Nanobody design against a RelE family toxin from Mycobacteriales

The target is a RelE family toxin from a type II toxin-antitoxin system of Mycobacteriales, and the binder is a nanobody. The structures and binding effects described here may be plausible, but all are computed and none is measured.

Target sequence: MGLAPDDPRYKIEYERSALAELKRVEPVSQRKAIADAIRDLRFEPRPDGCTKLSGRSGYRIRIGGYRVIYLIDDQADVVTVTMVGNRGAIYKRRN

Starting nanobody: QVQLVESGGGSVQAGGSLRLSCAASGSISRILSMGWYRQAPGKQRELVAAILATGRKIYADFVKGRFTISRDNAKNTVYLQMNSLKPEDTAVYYCKAIEDPGEFSDEYYVYWGQGTQVTVSS

This is the structural model for those sequences.
């Protein structure tokens, strides 16, 4: 079954820590850029430039110096954002 | 309540150009996408172009580089520059906007304009 190309298929959910990380991003323009990139995942969760994570489930996209880590559930049509952070923060995480 | 107002339609000779505008009256604070559909008599409404929250653009295959969508984020206004127009581009063009109602909703709201006529003569 095909949706119209501009209809959002997926909903976005956030893990509590990822939402907190997003809300702390400064400046507002950077936070907006990250939020917009997450919203676009509603239409295509595997955009050009996304990276599938090695050795685990999940995907990463880059927005400037920030990374967003997320999971895709194609059966439930849900994208779950699990981490928002700069390159250093992502490097230290232990999923 | 949000209304979409299209302008810029009209009649032109084949090979000509038109620029459509669509302004959202009211507040669409969480726009997921804005764009254009068209409907010729006896045909189904079809996507022409859309622009997503990041500015990523989607074009129908029939556009073939002839049309360009753009957006003024400050005004919640989207534009469609239509060049190299052909008689088969004759249709009513409708603006569409999709709004995200909030972070905790799995719904989205769709808004349509009333349409603007584009007529391309041989």
């Amino acid at each position: 079954m095909g949706l119209a190309p501009d209809d959002p298929r997926y909903k976005i959910e956030y893990e509590r820590s990822a939402l907190a990380e997003l809300k702390r991003v400064e400046p507002v323009s950077q936070r907006k850029a990250i939020a917009d990139a997450i919203r676009d995942l509603r239409f295509e969760p595997r955009p050009d430039g996304c990276t599938k994570l090695s050795g685990r489930s999940g995907y990463r996209i880059r927005i400037g110096g920030y990374r967003v880590i997320y999971l895709i559930d194609d059966q439930a049509d849900v994208v779950t954002v699990t981490m928002v952070g700069n390159r250093g923060a992502i490097y230290k995480r232990r999923n | 309540q949000v209304q979409l107002v299209e302008s810029g339609g009209g009649s032109v000779q084949a090979g000509g150009s038109l620029r459509l505008s669509c302004a959202a009256s009211g507040s669409i604070s969480r726009i997921l996408s804005m764009g254009w559909y068209r409907q010729a008599p006896g045909k189904q409404r079809e996507l022409v172009a859309a622009i997503l929250a990041t500015g990523r653009k989607i074009y129908a295959d029939f556009v073939k580089g002839r049309f360009t969508i753009s957006r003024d984020n400050a005004k919640n206004t989207v534009y469609l520059q239509m060049n190299s127009l052909k008689p088969e581009d004759t249709a009513v063009y409708y603006c569409k906007a999709i709004e995200d109602p909030g972070e905790f909703s799995d719904e989205y709201y769709v808004y349509w304009g009333q349409g603007t006529q584009v007529t391309v003569s041989s």

The site on the target spans an N-terminal loop (Leu3 to Pro8), a strand carrying Lys11, Ile12 and Tyr14, and helical surfaces around Leu19 to Lys23 and Lys32 to Phe43. The latter stretch mixes acidic Asp36 and Asp40 with basic Arg39 and Arg42. Both chains are numbered sequentially, not by an antibody scheme. Each round mutates the incumbent, the best design so far, and is compared with it.

Round 1 makes D106N in CDR3, and the result is a much better predicted binder. The original Asp106 forms a salt bridge with target Lys11. Asn106 gives that up but stays against Lys11, adds contact with target Ile12, and hydrogen bonds to the Ile12 backbone, while its own backbone bonds to target Arg42. An amide can donate a hydrogen bond where a carboxylate cannot, which probably suits the exposed strand backbone. This design becomes the incumbent.

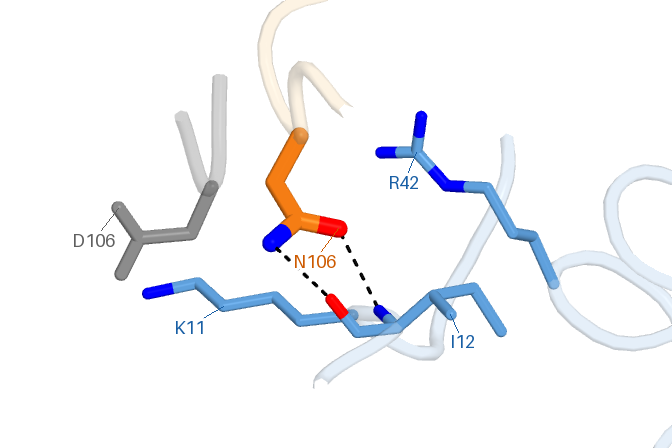
D106N beside target Lys11, Ile12 and Arg42, with the old side chain gray, the new one orange and target residues blue. Each close-up shows one of several predicted models, with close polar atoms joined by dashes; a bond that most other predictions lack is treated as absent in the text.

In round 2, Y108L in CDR3 leaves the nanobody far less likely to bind, by the model. Tyr108 lies against target Asp7 and Pro8, whereas leucine reaches only Pro8. Binder Asp100 also switches its salt bridge from target Arg39 to Arg42. A flat aromatic ring seems to cover this loop better than a branched aliphatic chain, and Tyr108 stays.

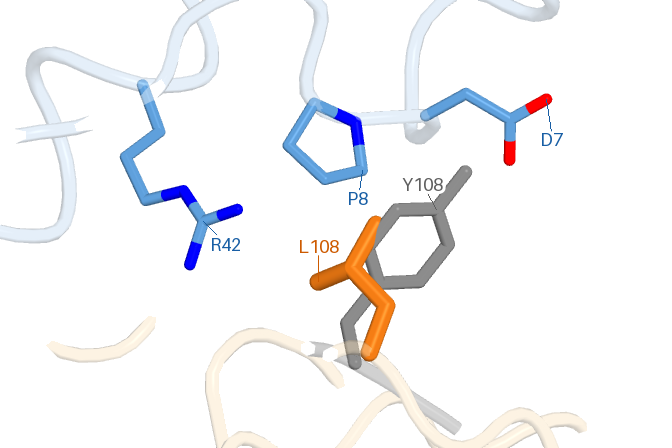
Y108L with target Asp7, Pro8 and Arg42.

Round 3 combines L52I+I98P, in CDR2 and CDR3, and gives a much poorer predicted binder. Leu52 rests on target Asp40 and Phe43, and Ile98 on Pro8 and Phe43. After mutation the nanobody shifts: Ile52 meets Asp6 and Phe43, Pro98 holds no stable contact, and binder Ala53 loses its backbone hydrogen bond to Asp40. Binder Arg30 finds salt bridges to target Asp36 and Asp40, apparently too little compensation. Either mutation could be responsible, and neither is kept.

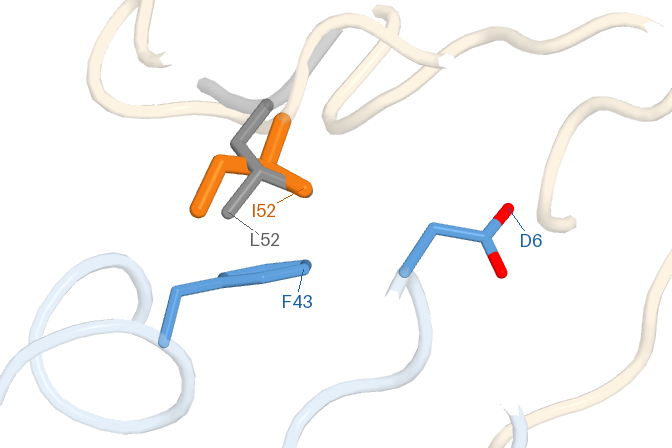
L52I with target Asp6 and Phe43, the old binder overlaid on the new pose.

Round 4 tries E107W in CDR3. By the model, binding becomes much less likely. Glutamate and tryptophan both only graze target Arg42, so local contacts explain little. Binder Ile98, however, loses target Pro8 and Phe43, suggesting that the bulky ring disturbs the arrangement of CDR3. Glu107 remains.

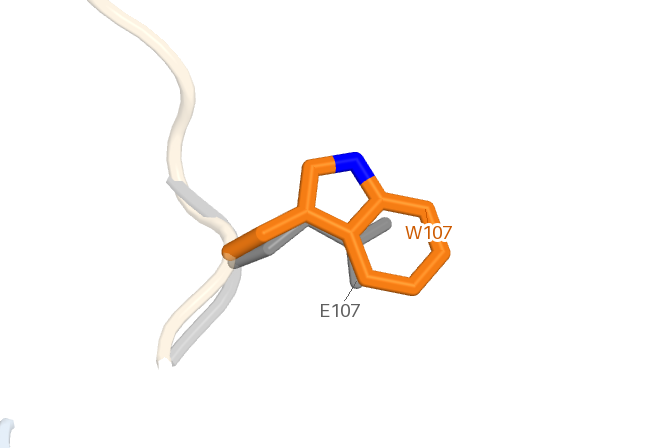
E107W, with no target residue near enough to be drawn.

With I98K+N106Y in round 5, the nanobody is a far poorer predicted binder. The model cannot place it reliably, so there are no new contacts to interpret. Lysine puts a charge where Ile98 met the nonpolar target residues Pro8 and Phe43, and tyrosine replaces the small amide that bonded to target Ile12. Both are plausible liabilities, but the pair cannot be separated and is dropped.

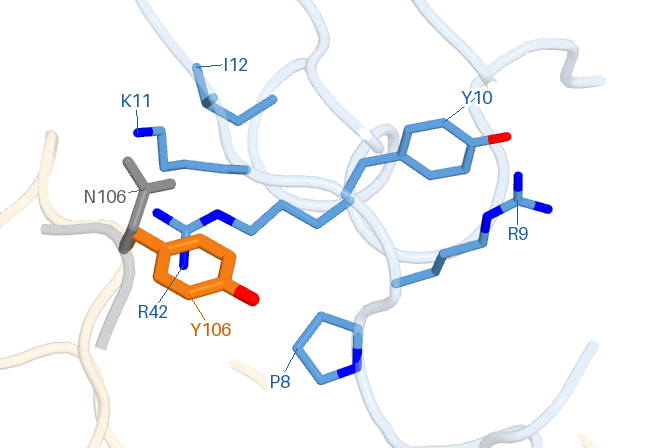
N106Y with target Pro8 to Ile12 and Arg42.

Round 6 introduces L52N in CDR2, which the model rates much less likely to bind. Asn52 hydrogen bonds to target Asp40 but gives up the leucine's nonpolar contact with Phe43. Next door, binder Ala53 loses its contact with Asp36 and its backbone bond to Asp40. The new polar bond appears a poor trade for covering an aromatic ring and holding CDR2 in place, so Leu52 is retained.

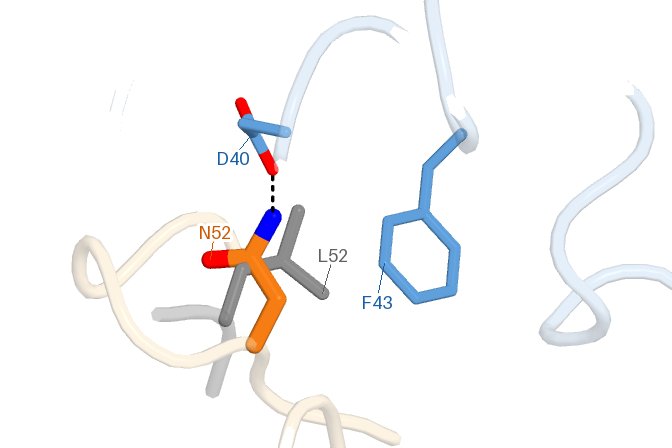
L52N with target Asp40 and Phe43.

In round 7, F104I+N106D in CDR3 yields a much poorer predicted binder. Phe104 fills a largely hydrophobic patch made by target Tyr14, Leu19, Leu22 and Lys23, with which the smaller isoleucine keeps no lasting contact. Asp106 still touches target Lys11 but lacks the bonds to Ile12 and Arg42. Since this reverses round 1, the cost of F104I alone is unknown. The incumbent stands.

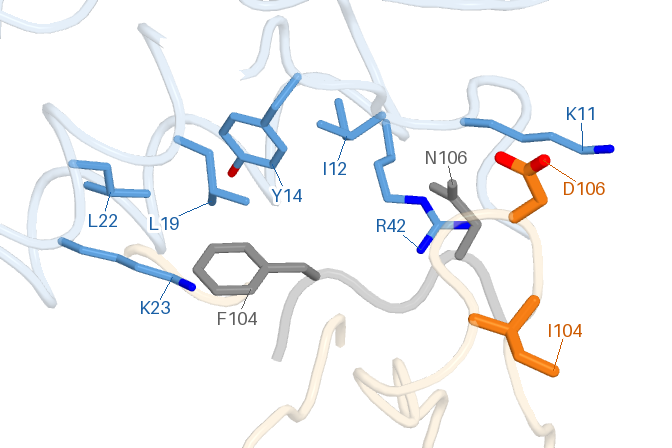
F104I+N106D with target Lys11, Ile12, Tyr14, Leu19, Leu22, Lys23 and Arg42.

Round 8 pairs I58V+N106V, and the model finds the design far less likely to bind. In CDR2, valine touches target Ala4 just as Ile58 does. Val106 keeps the backbone bond to target Arg42 but loses Lys11 and Ile12, and its side chain cannot hydrogen bond. That makes position 106 the likelier cause, although neither mutation is tested alone. Both are discarded.

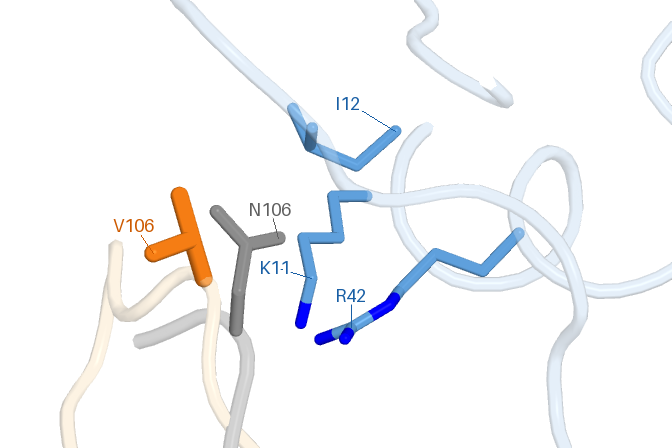
N106V with target Lys11, Ile12 and Arg42.

Round 9 makes D100W+N106D in CDR3, producing a far poorer predicted binder. Trp100 exchanges the aspartate's salt bridge to target Arg39 for contact with Arg39, Arg42 and Phe43, while binder Leu32 and Ser33 both lose Phe43, perhaps crowded out. Asp106 forms a salt bridge with Arg42 but leaves the strand at Lys11 and Ile12. The reversion at 106 obscures the tryptophan's own effect, and neither mutation goes forward.

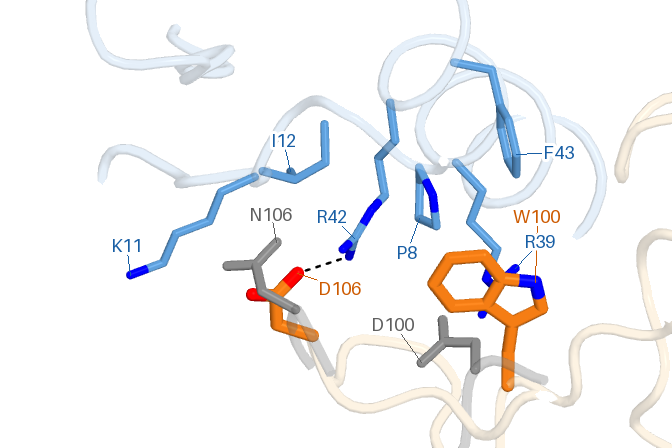
D100W+N106D with target Pro8, Lys11, Ile12, Arg39, Arg42 and Phe43.

Round 10 brings S33A+S105H, in CDR1 and CDR3. This design is less likely to bind, by the model, though the drop is not as large as the earlier ones. Alanine touches target Phe43 as Ser33 does, and histidine, like Ser105, only brushes target Arg42. The contacts do not explain the outcome. Both serines stay.

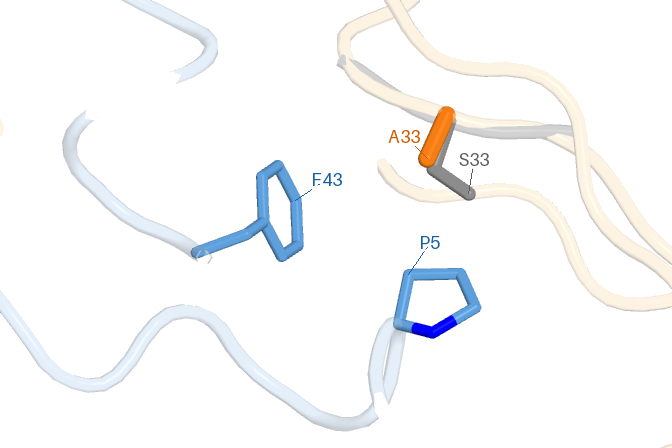
S33A with target Pro5 and Phe43.

In round 11, R30N in CDR1 makes a better predicted binder. Arg30 lies against target Arg39, bringing two positive charges together. Neutral Asn30 keeps the contact without the repulsion, the likely source of the gain. Binder Ala53 also comes to rest on Arg39, and framework Leu47 on target Pro5. R30N joins D106N in the incumbent.

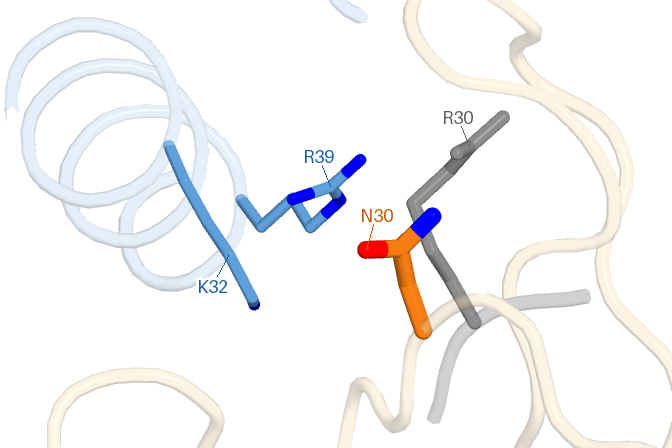
R30N with target Lys32 and Arg39.

Round 12 tries T54S in CDR2, and the predicted binding is about the same. Serine preserves the threonine's side-chain and backbone hydrogen bonds to target Asp40 and its contact with Asp36, but no longer reaches Ala37. The methyl group therefore seems dispensable while the hydroxyl remains. The incumbent keeps Thr54.

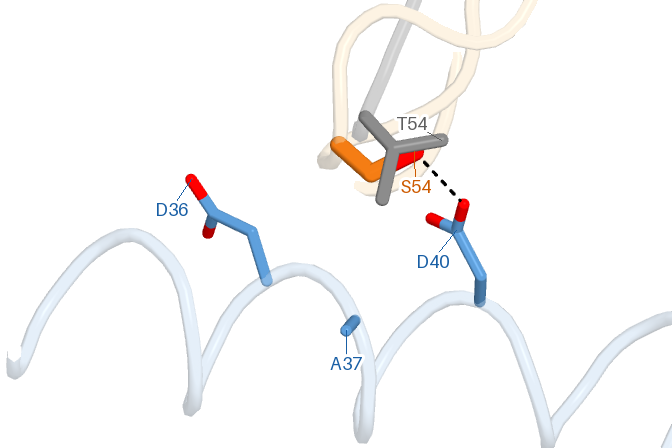
T54S with target Asp36, Ala37 and Asp40.

Round 13 combines I31M+T54S, which the model rates more likely to bind. Ser54 behaves as before. In CDR1, Ile31 has no consistent target contact and Met31 only skims target Arg39, but its neighbors change: the backbone of binder Ser29 bonds to target Lys32, Asn30 trades its contact with Arg39 for a backbone hydrogen bond, and Leu32 gains Arg42. Because T54S alone was neutral, the gain probably comes from I31M reseating CDR1, possibly with help from the serine. Both mutations enter the incumbent.

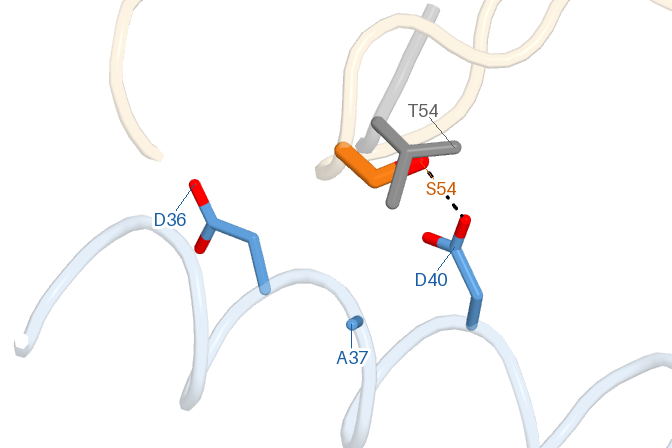
T54S, here made together with I31M, beside target Asp36, Ala37 and Asp40.

For round 14, A50V+S54I in CDR2 gives a much poorer predicted binder, for which the model finds no dependable placement. In the incumbent, Ala50 sits against target Pro5, where valine may be too large. Isoleucine at 54 removes the hydroxyl that both serine and threonine offer to target Asp40. Either could account for the loss, and the pair is set aside.

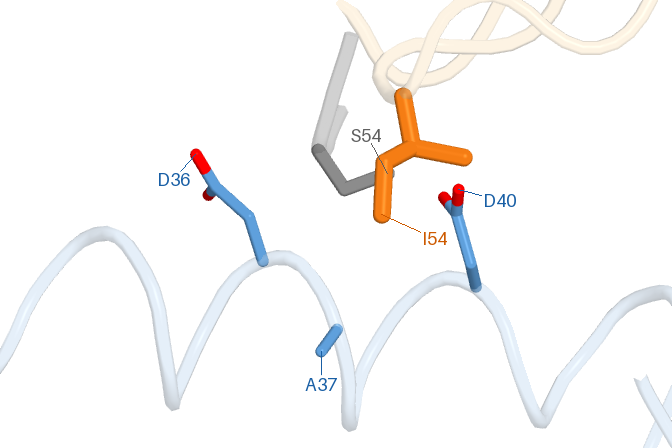
S54I with target Asp36, Ala37 and Asp40.

Round 15 applies Y108L to the current incumbent, and binding is again far less likely in the model. Leucine touches target Pro8 and Arg42 but loses the tyrosine's contact with Asp7. Binder Lys96 also loses its salt bridge to Asp7, and Ile98 its contact with Pro8. The ring may help seat its CDR3 neighbors on this target loop, and Tyr108 is kept.

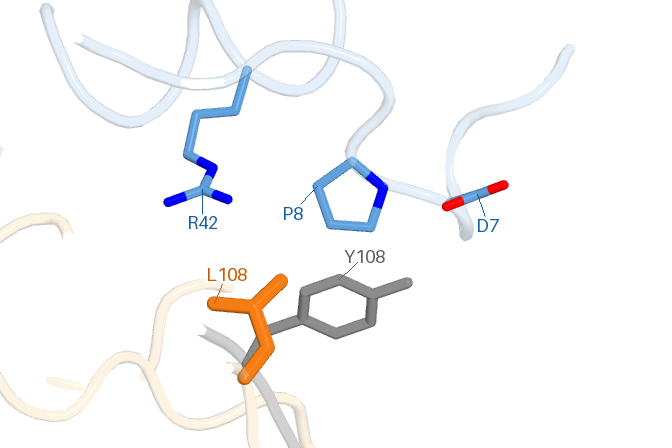
Y108L in the updated incumbent, with target Asp7, Pro8 and Arg42.

Round 16 makes L32N in CDR1, a much poorer predicted binder. Leu32 lies across target Arg39, Arg42 and Phe43, whereas asparagine retains only Arg39. The backbone bonds from binder Ser29 and Asn30 disappear, as does the contact between Ser33 and Phe43. Leucine probably anchors CDR1 on the aromatic ring and the aliphatic stems of the arginines, a job a polar amide does poorly. The mutation is not adopted.

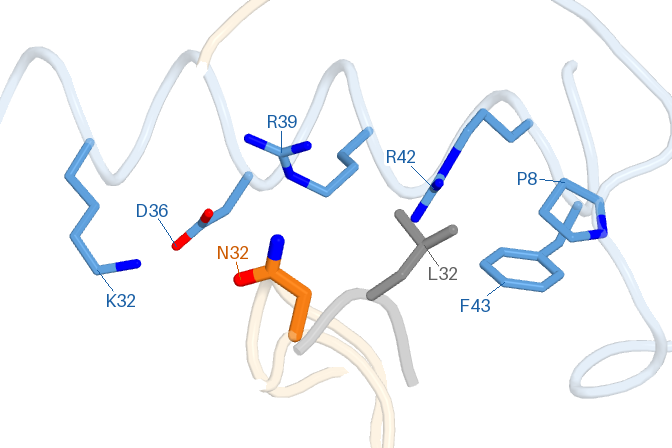
L32N with target Pro8, Lys32, Asp36, Arg39, Arg42 and Phe43.

The best design overall is the round 13 incumbent, carrying R30N+I31M+T54S+D106N. It is a much better predicted binder than the starting nanobody, and the model is confident of its interface.

Final nanobody: QVQLVESGGGSVQAGGSLRLSCAASGSISNMLSMGWYRQAPGKQRELVAAILASGRKIYADFVKGRFTISRDNAKNTVYLQMNSLKPEDTAVYYCKAIEDPGEFSNEYYVYWGQGTQVTVSS

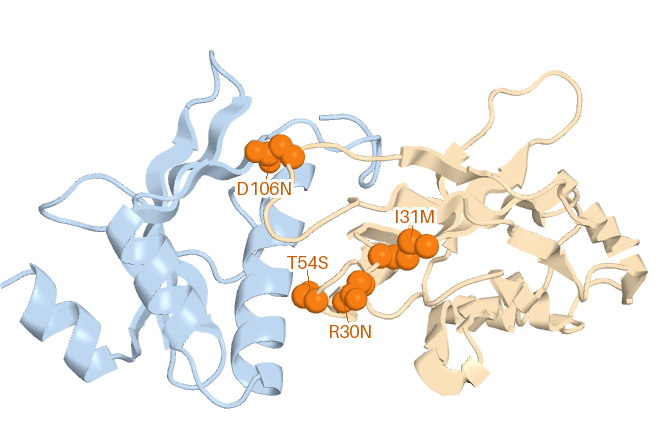
The whole final complex, with the target pale blue, the binder pale orange and side chains that differ from the start as orange spheres.

For this target, the predictions favor nonpolar cover around Phe43 and Pro8, supplied by binder Leu32, Leu52 and Ile98, with the ring of Tyr108 over target Asp7 and Pro8. Binder Phe104 occupies the patch around target Tyr14 and Leu19, though its contribution is never isolated. The preferred polar contacts are an asparagine at binder 106 bonding to the target Ile12 backbone and a small hydroxyl side chain at 54 bonding to target Asp40. Binder Lys96 and Asp100 add salt bridges to target Asp7 and Arg39. In CDR1, the model prefers a neutral residue at 30 and, apparently through loop positioning, methionine at 31.

The predictions argue against positive charge at binder 30 beside target Arg39, polar replacements for the leucines at 32 and 52, leucine at 108 and tryptophan at 107. They also disfavor giving up Asn106, even for a salt bridge.